The surface this binder covers is a stretch of helix and loop at the C-terminal end of the target sequence, an anti-sigma factor antagonist from Allobranchiibius. The binder is a nanobody that reaches it with all three binding loops, CDR1, CDR2 and CDR3. Every structure and binding effect described here is a computed prediction, not an experimental finding.

Target sequence: MQVSVLGSPETDPLVLNVQGDLDATTSPVLRAELARLMAARNARVVLDLRGVPFLDSTGLGVLVGRLRSIRLAGGDLVLVIDNERVLRNFAITGLNKVFQIFSSRDEALTTLG

Starting nanobody: QVQLQESGGGLVQAGGSLRLSCAASGRTSDIKRVGWFRQAPGKEREFVATVLWEGGRTVYADFVKGRFTLSRDNAKNMVYLQMNSLKPEDTAVYYCGATTVFIGGFRDSNYDYWGQGTQVTVSS

In silico complex, binder last:
Amino acid sequence: MQVSVLGSPETDPLVLNVQGDLDATTSPVLRAELARLMAARNARVVLDLRGVPFLDSTGLGVLVGRLRSIRLAGGDLVLVIDNERVLRNFAITGLNKVFQIFSSRDEALTTLG
Amino acid sequence: QVQLQESGGGLVQAGGSLRLSCAASGRTSDIKRVGWFRQAPGKEREFVATVLWEGGRTVYADFVKGRFTLSRDNAKNMVYLQMNSLKPEDTAVYYCGATTVFIGGFRDSNYDYWGQGTQVTVSS
Repeated sequence: MQVSVLGSPETDPLVLNVQGDLDATTSPVLRAELARLMAARNARVVLDLRGVPFLDSTGLGVLVGRLRSIRLAGGDLVLVIDNERVLRNFAITGLNKVFQIFSSRDEALTTLG
Repeated sequence: QVQLQESGGGLVQAGGSLRLSCAASGRTSDIKRVGWFRQAPGKEREFVATVLWEGGRTVYADFVKGRFTLSRDNAKNMVYLQMNSLKPEDTAVYYCGATTVFIGGFRDSNYDYWGQGTQVTVSS
């Protein structure tokens, strides 16, 4: 599992790409990478999860923690997901009423402006 | 559980203006996003504009080019589409859509509730 910055880390919104499963074994790495890349910025973040084939409750917990932190700082975190299996996890948990989810990066960037 | 009703359509000459209204009723506290779509005969329903119910940036299709303005009056559960500088190619049935999930609103599949539509006809 890897997290990478698309373009420059100083961009607004900050665009991050995740590749690999988000589960109990990868969640500590995800938590550390997101904390590092999103540190101390009142910023808007696009997190592209289209490279994530599997996401469980541990992975969801990391994302919820980041959303809470960034919103307290006056920013926002939005997701890009096109995998129906992953979208269903958000629907079952009700997190599709908490996270703003886009089908493509272009739609997310256009909405954030 | 959410009902939508459009009004304000009609016949107008090119260069004219119309203001469409969309009244929301039922469980309106569940609404996360509203949007306007249009459908010309024989074509797919296409995106016009969208906005989060509780604020945020209004997003418009490229063909709008500053001619249309989406606005909201959340106290009255109303959404409006002010359409200026109308062209014959704007002729379509206009639909208001709503969703109760926090999803981007660019696609008709993003919306769970629809109004009946209101006809806009722009003559040359």

Residues are numbered sequentially along each chain, without an antibody numbering scheme. Mutations are always in the binder, and each variant is built on the working design, the best one so far.

Ile103Val + Arg107Thr alters CDR3, where Ile103 grazes target Ile101 and Arg107 forms a salt bridge with target Glu107. The variant is predicted to fall far short of the starting design, and it cannot be placed reliably on the target. Losing the charge pair may matter, but so may a change in loop shape, and the two mutations cannot be separated.

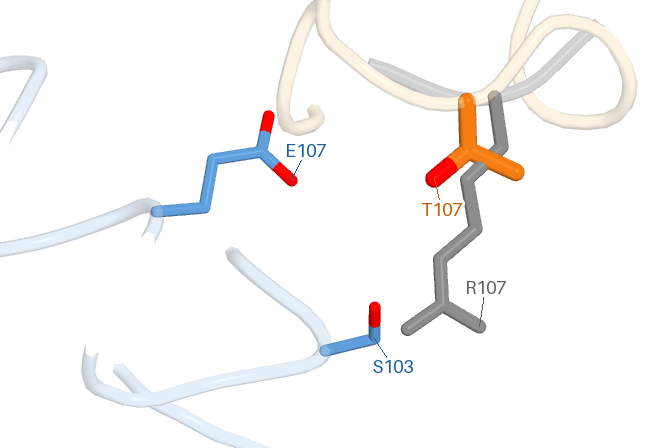
Arg107Thr near target Ser103 and Glu107, with the old side chain gray, the new one orange and target residues blue. These views use one predicted model apiece and draw its polar contacts as dashes; only those that persist from model to model count as bonds in the text.

Val101Tyr + Phe102Ala changes neighbors in CDR3. Val101 rests against target Asn96 and Lys97. Binder Phe102 makes backbone-to-backbone hydrogen bonds with target Asn96 and Ile101 and lies against Lys97, Val98, Phe99 and Gln100. Once the pair is introduced, the predicted interaction weakens sharply, with no dependable bound structure. Alanine may leave a gap, or tyrosine may crowd the space valine fills.

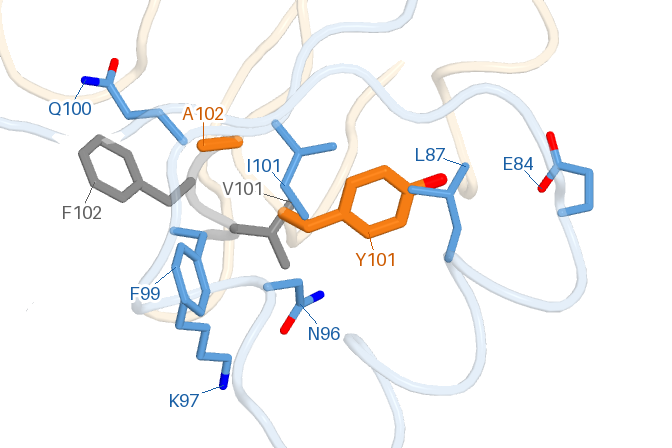
Val101Tyr + Phe102Ala, with target residues including Asn96, Lys97, Phe99, Gln100 and Ile101.

Phe102Met changes only the residue lying along target Asn96 to Ile101. Predicted affinity goes up, and this becomes the working design. Methionine keeps the same backbone bonds and neighbors, so the contacts do not explain the gain. Its flexible hydrophobic chain may fit more easily than a rigid ring.

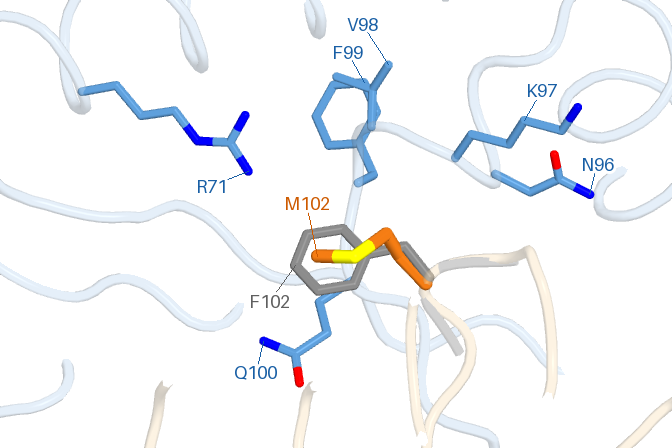
Phe102Met beside target Arg71 and Asn96 through Gln100.

Arg33Tyr + Phe106Ile replaces a CDR1 arginine that hydrogen-bonds to target Gln100 and a CDR3 ring that contacts target Phe102, Glu107 and Thr110. The effect on computed binding is to weaken it greatly. No trustworthy arrangement emerges. A lost hydrogen bond, a poor fit for branched isoleucine, or both could be responsible.

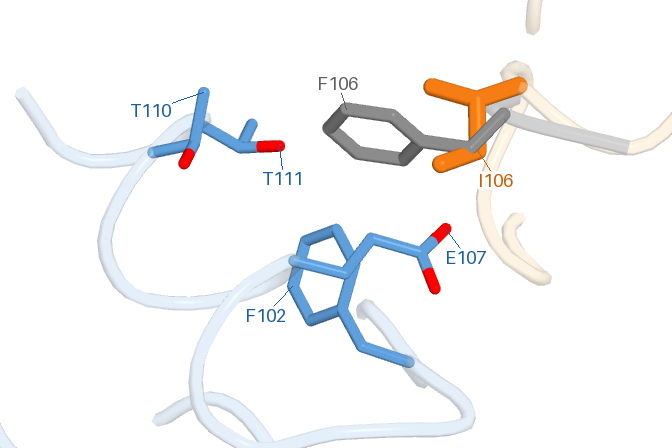
Phe106Ile beside target Phe102, Glu107, Thr110 and Thr111.

Phe106Asn swaps that same ring, against target Phe102, Glu107 and Thr110, for a small amide. The modelled interface is plausibly far less stable, and the binder's placement becomes uncertain. This single mutation suggests that the patch needs more bulk or more nonpolar surface than asparagine offers.

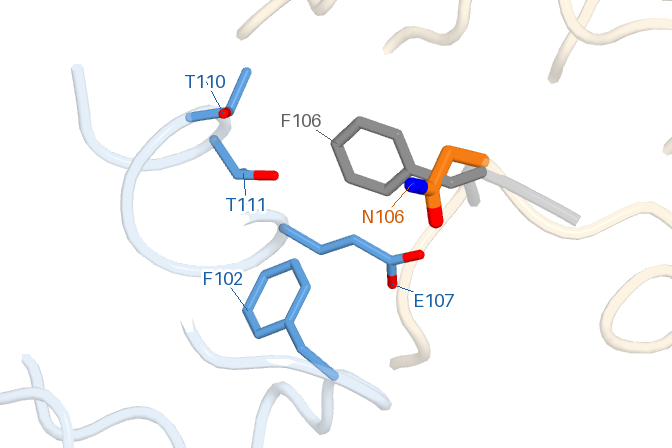
Phe106Asn laid onto the working design's pose, near target Phe102, Glu107, Thr110 and Thr111.

Arg107Leu removes the CDR3 charge that pairs with target Glu107. In the predictions it roughly matches the working design, and it is not carried forward. Leucine only brushes target Ser103. The salt bridge appears dispensable, perhaps because water competes for both charges, so its loss alone is unlikely to explain Ile103Val + Arg107Thr.

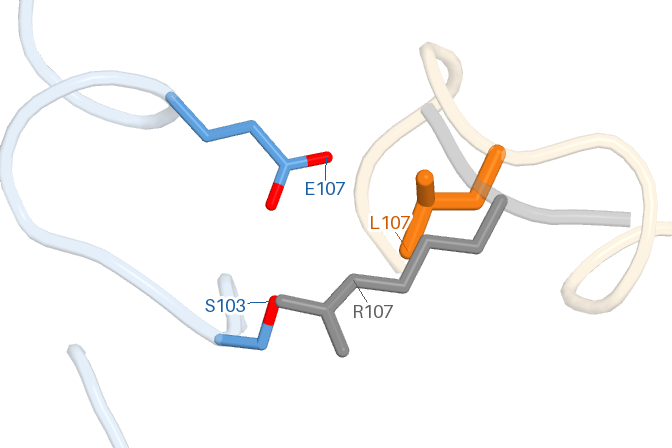
Arg107Leu near target Ser103 and Glu107.

Leu52Thr shortens a CDR2 side chain that leans on target Gln100. With threonine in place, the predicted interaction weakens severely, and no reliable complex is obtained. Although glutamine is polar, its methylene groups offer a packing surface that threonine may be too short to reach.

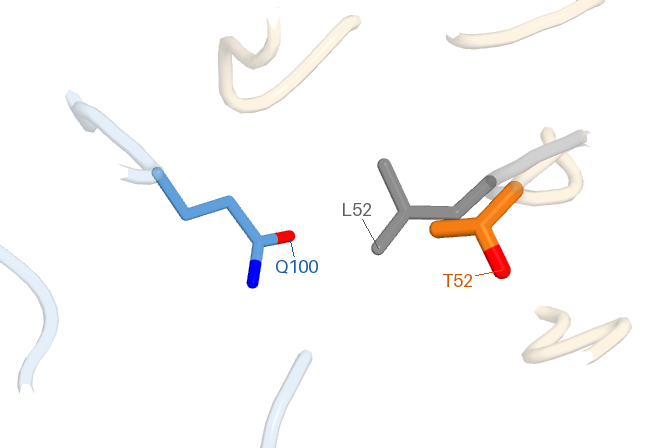
Leu52Thr laid onto the working design's pose, beside target Gln100.

Leu52His puts a polar ring at the same contact with target Gln100. Predicted affinity drops steeply, and the new contacts cannot be established. Histidine has ample bulk, so leucine's shape or nonpolar character probably matters too.

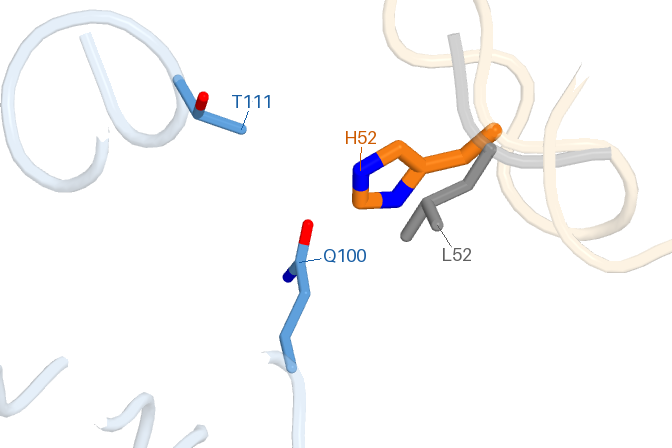
Leu52His laid onto the working design's pose, near target Gln100 and Thr111.

Lys32Val + Arg57Gln removes two positive charges. Lys32 in CDR1 skims target Lys97, while Arg57 in CDR2 hydrogen-bonds to the backbone of target Thr110 and contacts Gly113. What the pair does to predicted binding is weaken it. Val32 has no persistent contact, Gln57 bonds to target Gln100 and rests on Thr111, and binder Leu52 loses its packing against Gln100. Arginine may better suit the end of this target helix, where backbone carbonyls tend to be exposed, though its role is not isolated.

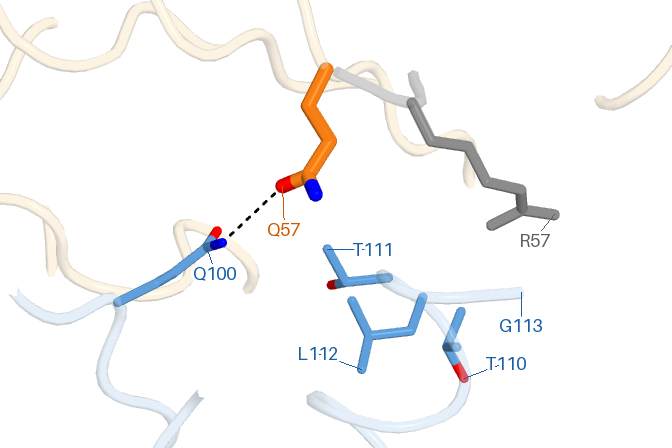
Arg57Gln with target Gln100 and Thr110 through Gly113.

Val101Asp + Phe106Tyr changes a valine now touching target Asn96 and the ring against target Phe102, Glu107 and Thr110. The resulting interface is expected to be much less stable, and its geometry is unresolved. Either the carboxylate or the added hydroxyl could be costly to bury without a partner.

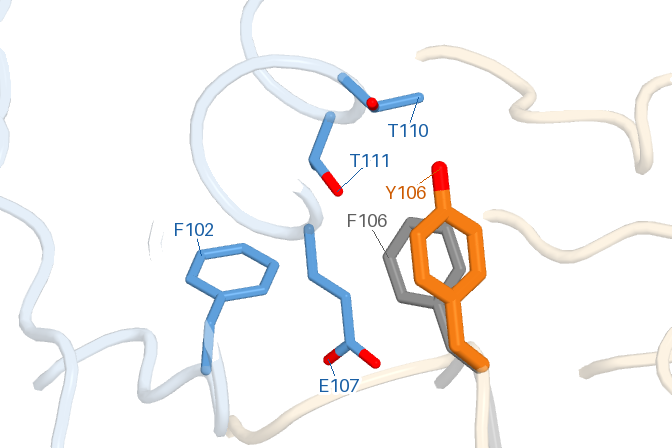
Phe106Tyr laid onto the working design's pose, near target Phe102, Glu107, Thr110 and Thr111.

Leu52Asn replaces the leucine against target Gln100 with a polar residue of similar outline. It is predicted to underperform the working design by a wide margin, with no credible placement on the target. Together with threonine and histidine, this points to a need for nonpolar packing here.

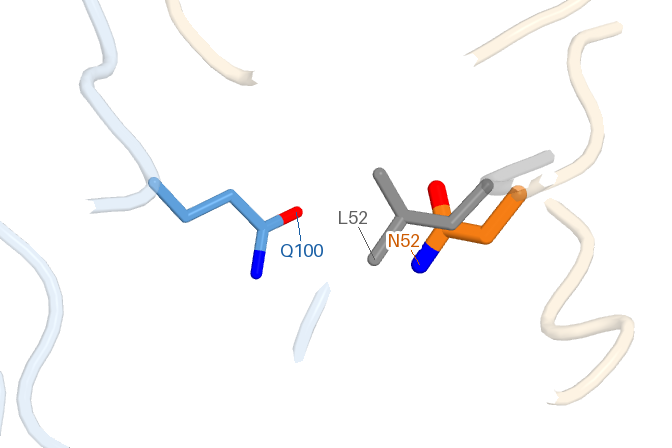
Leu52Asn laid onto the working design's pose, beside target Gln100.

Val34Met + Met102Phe enlarges a CDR1 residue with no lasting target contact and restores the ring along target Asn96 to Ile101. Once both are introduced, the computed interaction weakens greatly. Met34 also makes no steady contact, and position 102 keeps its partners, but binder Leu52 no longer packs against target Gln100. The reversion probably gives up the earlier gain, and Met34 may add to the loss by shifting the loops from within.

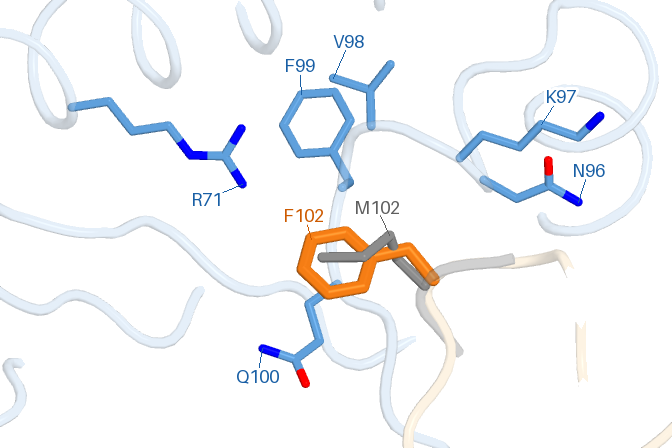
Met102Phe beside target Arg71 and Asn96 through Gln100.

Met102Leu + Phe106Met changes the methionine along target Asn96 to Ile101 and the ring against target Phe102, Glu107 and Thr110. Predicted affinity rises, and both mutations enter the working design. Leu102 preserves the existing contacts. Met106 gives up target Phe102 but stays against Glu107 and Thr110, and the backbones of binder Gly105 and Met106 now hydrogen-bond to target Glu107. Leucine may fit more snugly, or methionine may let the loop settle closer, but neither can take sole credit.

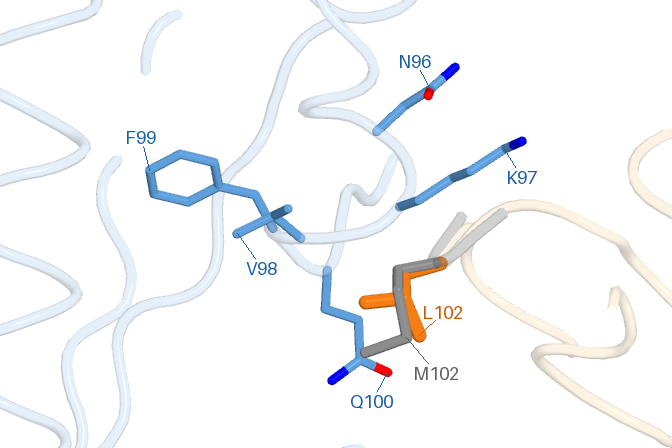
Met102Leu beside target Asn96 through Gln100.

Gly104Tyr + Met106Arg replaces a CDR3 glycine whose backbone pairs with that of target Ile101, along with the methionine on target Glu107 and Thr110. The effect on predicted binding is a large loss, leaving no well-defined complex. Tyrosine may not fit where the backbones meet, and arginine may be ill suited to a packing role even with a glutamate nearby.

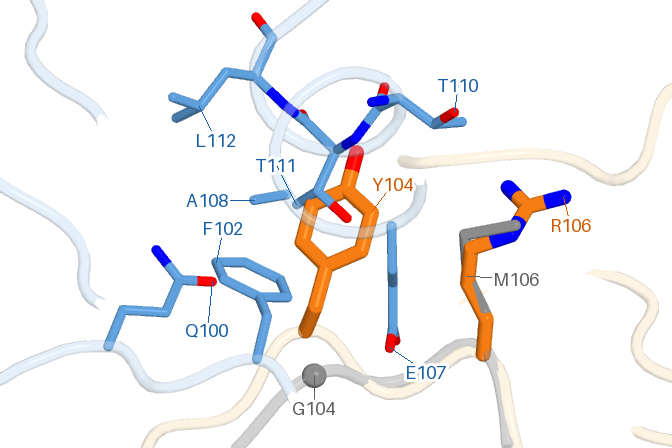
Gly104Tyr + Met106Arg laid onto the working design's pose, with target residues including Gln100, Phe102, Glu107 and Thr110.

Leu52Val + Thr100Asn shortens the leucine on target Gln100 and changes a CDR3 threonine that lightly touches target Lys97. The modelled interface is plausibly less stable. Val52 hardly reaches Gln100, and Asn100 remains marginal against Lys97. Binder Ile103 gains contact with target Asn96, but Arg57 loses its bonds to the target backbone at Thr110 and Thr111, and Gly105 loses its bond to Glu107. Length may therefore matter at position 52, although Asn100 could also shift the binder.

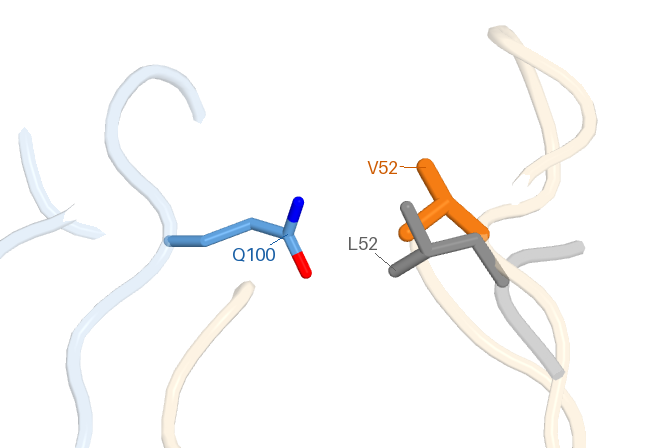
Leu52Val beside target Gln100.

Ile103Thr + Met106Phe changes the isoleucine grazing target Ile101 and the methionine on target Glu107 and Thr110. Its predicted standing is about level with the working design, which is retained. Thr103 brushes target Asn96 and Ile101, and the restored ring contacts target Phe102, Glu107, Thr110 and Thr111. The binder's backbone bonds to Glu107 disappear, as does Arg57's bond to Thr110. Broader packing may offset the lost hydrogen bonds.

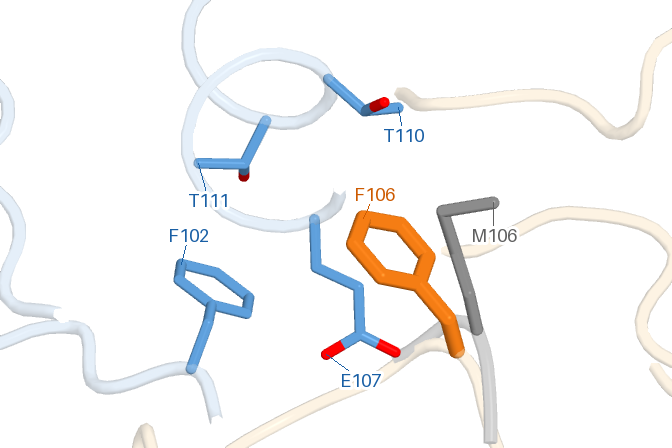
Met106Phe beside target Phe102, Glu107, Thr110 and Thr111.

Ile103Met lengthens the side chain that just reaches target Ile101. With it introduced, the predicted interaction persists essentially unaltered, and the working design keeps isoleucine. Met103 sits more fully against Ile101, while binder Gly105 loses its bond to target Glu107, so the two effects may cancel.

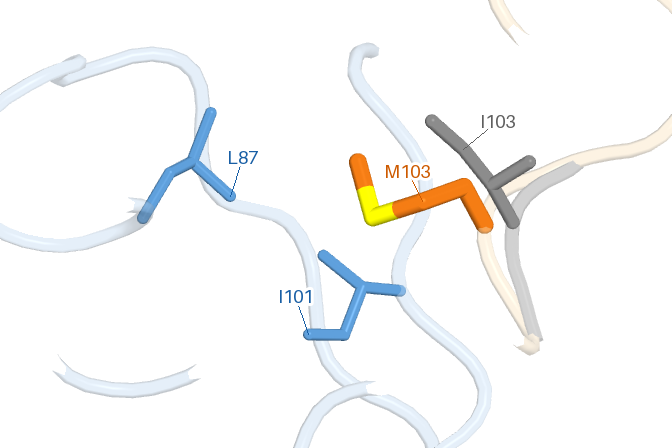
Ile103Met near target Leu87 and Ile101.

The best design overall carries Phe102Leu + Phe106Met relative to the starting nanobody. It is predicted to bind far better than the start, and its interface is modelled with confidence.

Final nanobody: QVQLQESGGGLVQAGGSLRLSCAASGRTSDIKRVGWFRQAPGKEREFVATVLWEGGRTVYADFVKGRFTLSRDNAKNMVYLQMNSLKPEDTAVYYCGATTVLIGGMRDSNYDYWGQGTQVTVSS

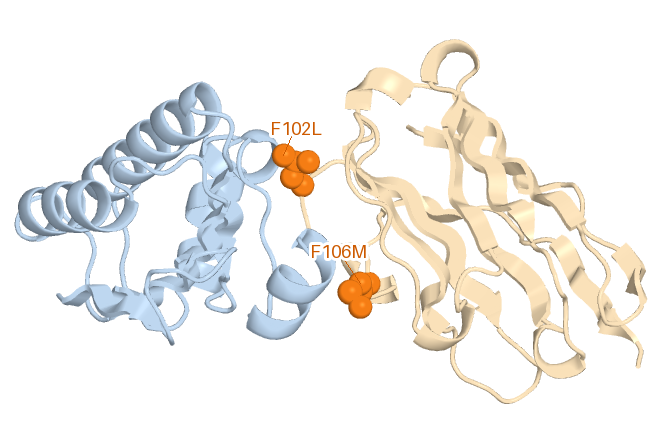
The whole final complex, with the target pale blue, the binder pale orange and the Phe102Leu and Phe106Met side chains as orange spheres.

The predictions favor a CDR3 that lays its backbone along the target, with binder residue 102 bonded to target Asn96 and Ile101, and binder Gly104 to Ile101. At binder position 102 they favor a sizeable nonaromatic, hydrophobic side chain against target Lys97 through Gln100: methionine improves on phenylalanine, and leucine appears in the best combination. Position 106 suits methionine or phenylalanine against target Glu107 and Thr110. In CDR2, they favor leucine at position 52 against target Gln100.

Around this core, the best design keeps Arg33 bonded to target Gln100, Arg57 bonded to the target backbone at Thr110 and Thr111, Val59 against target Thr111, and Val101 against target Asn96 and Lys97, though none of these is tested alone. There is more latitude at binder positions 103 and 107, which accept methionine and leucine respectively.

The predictions argue most clearly against polar replacements for Leu52 and against asparagine at 106. On the less direct evidence of paired mutations, they also discourage charge at 101 or 106, alanine at 102, and added bulk at 34, 101 or 104.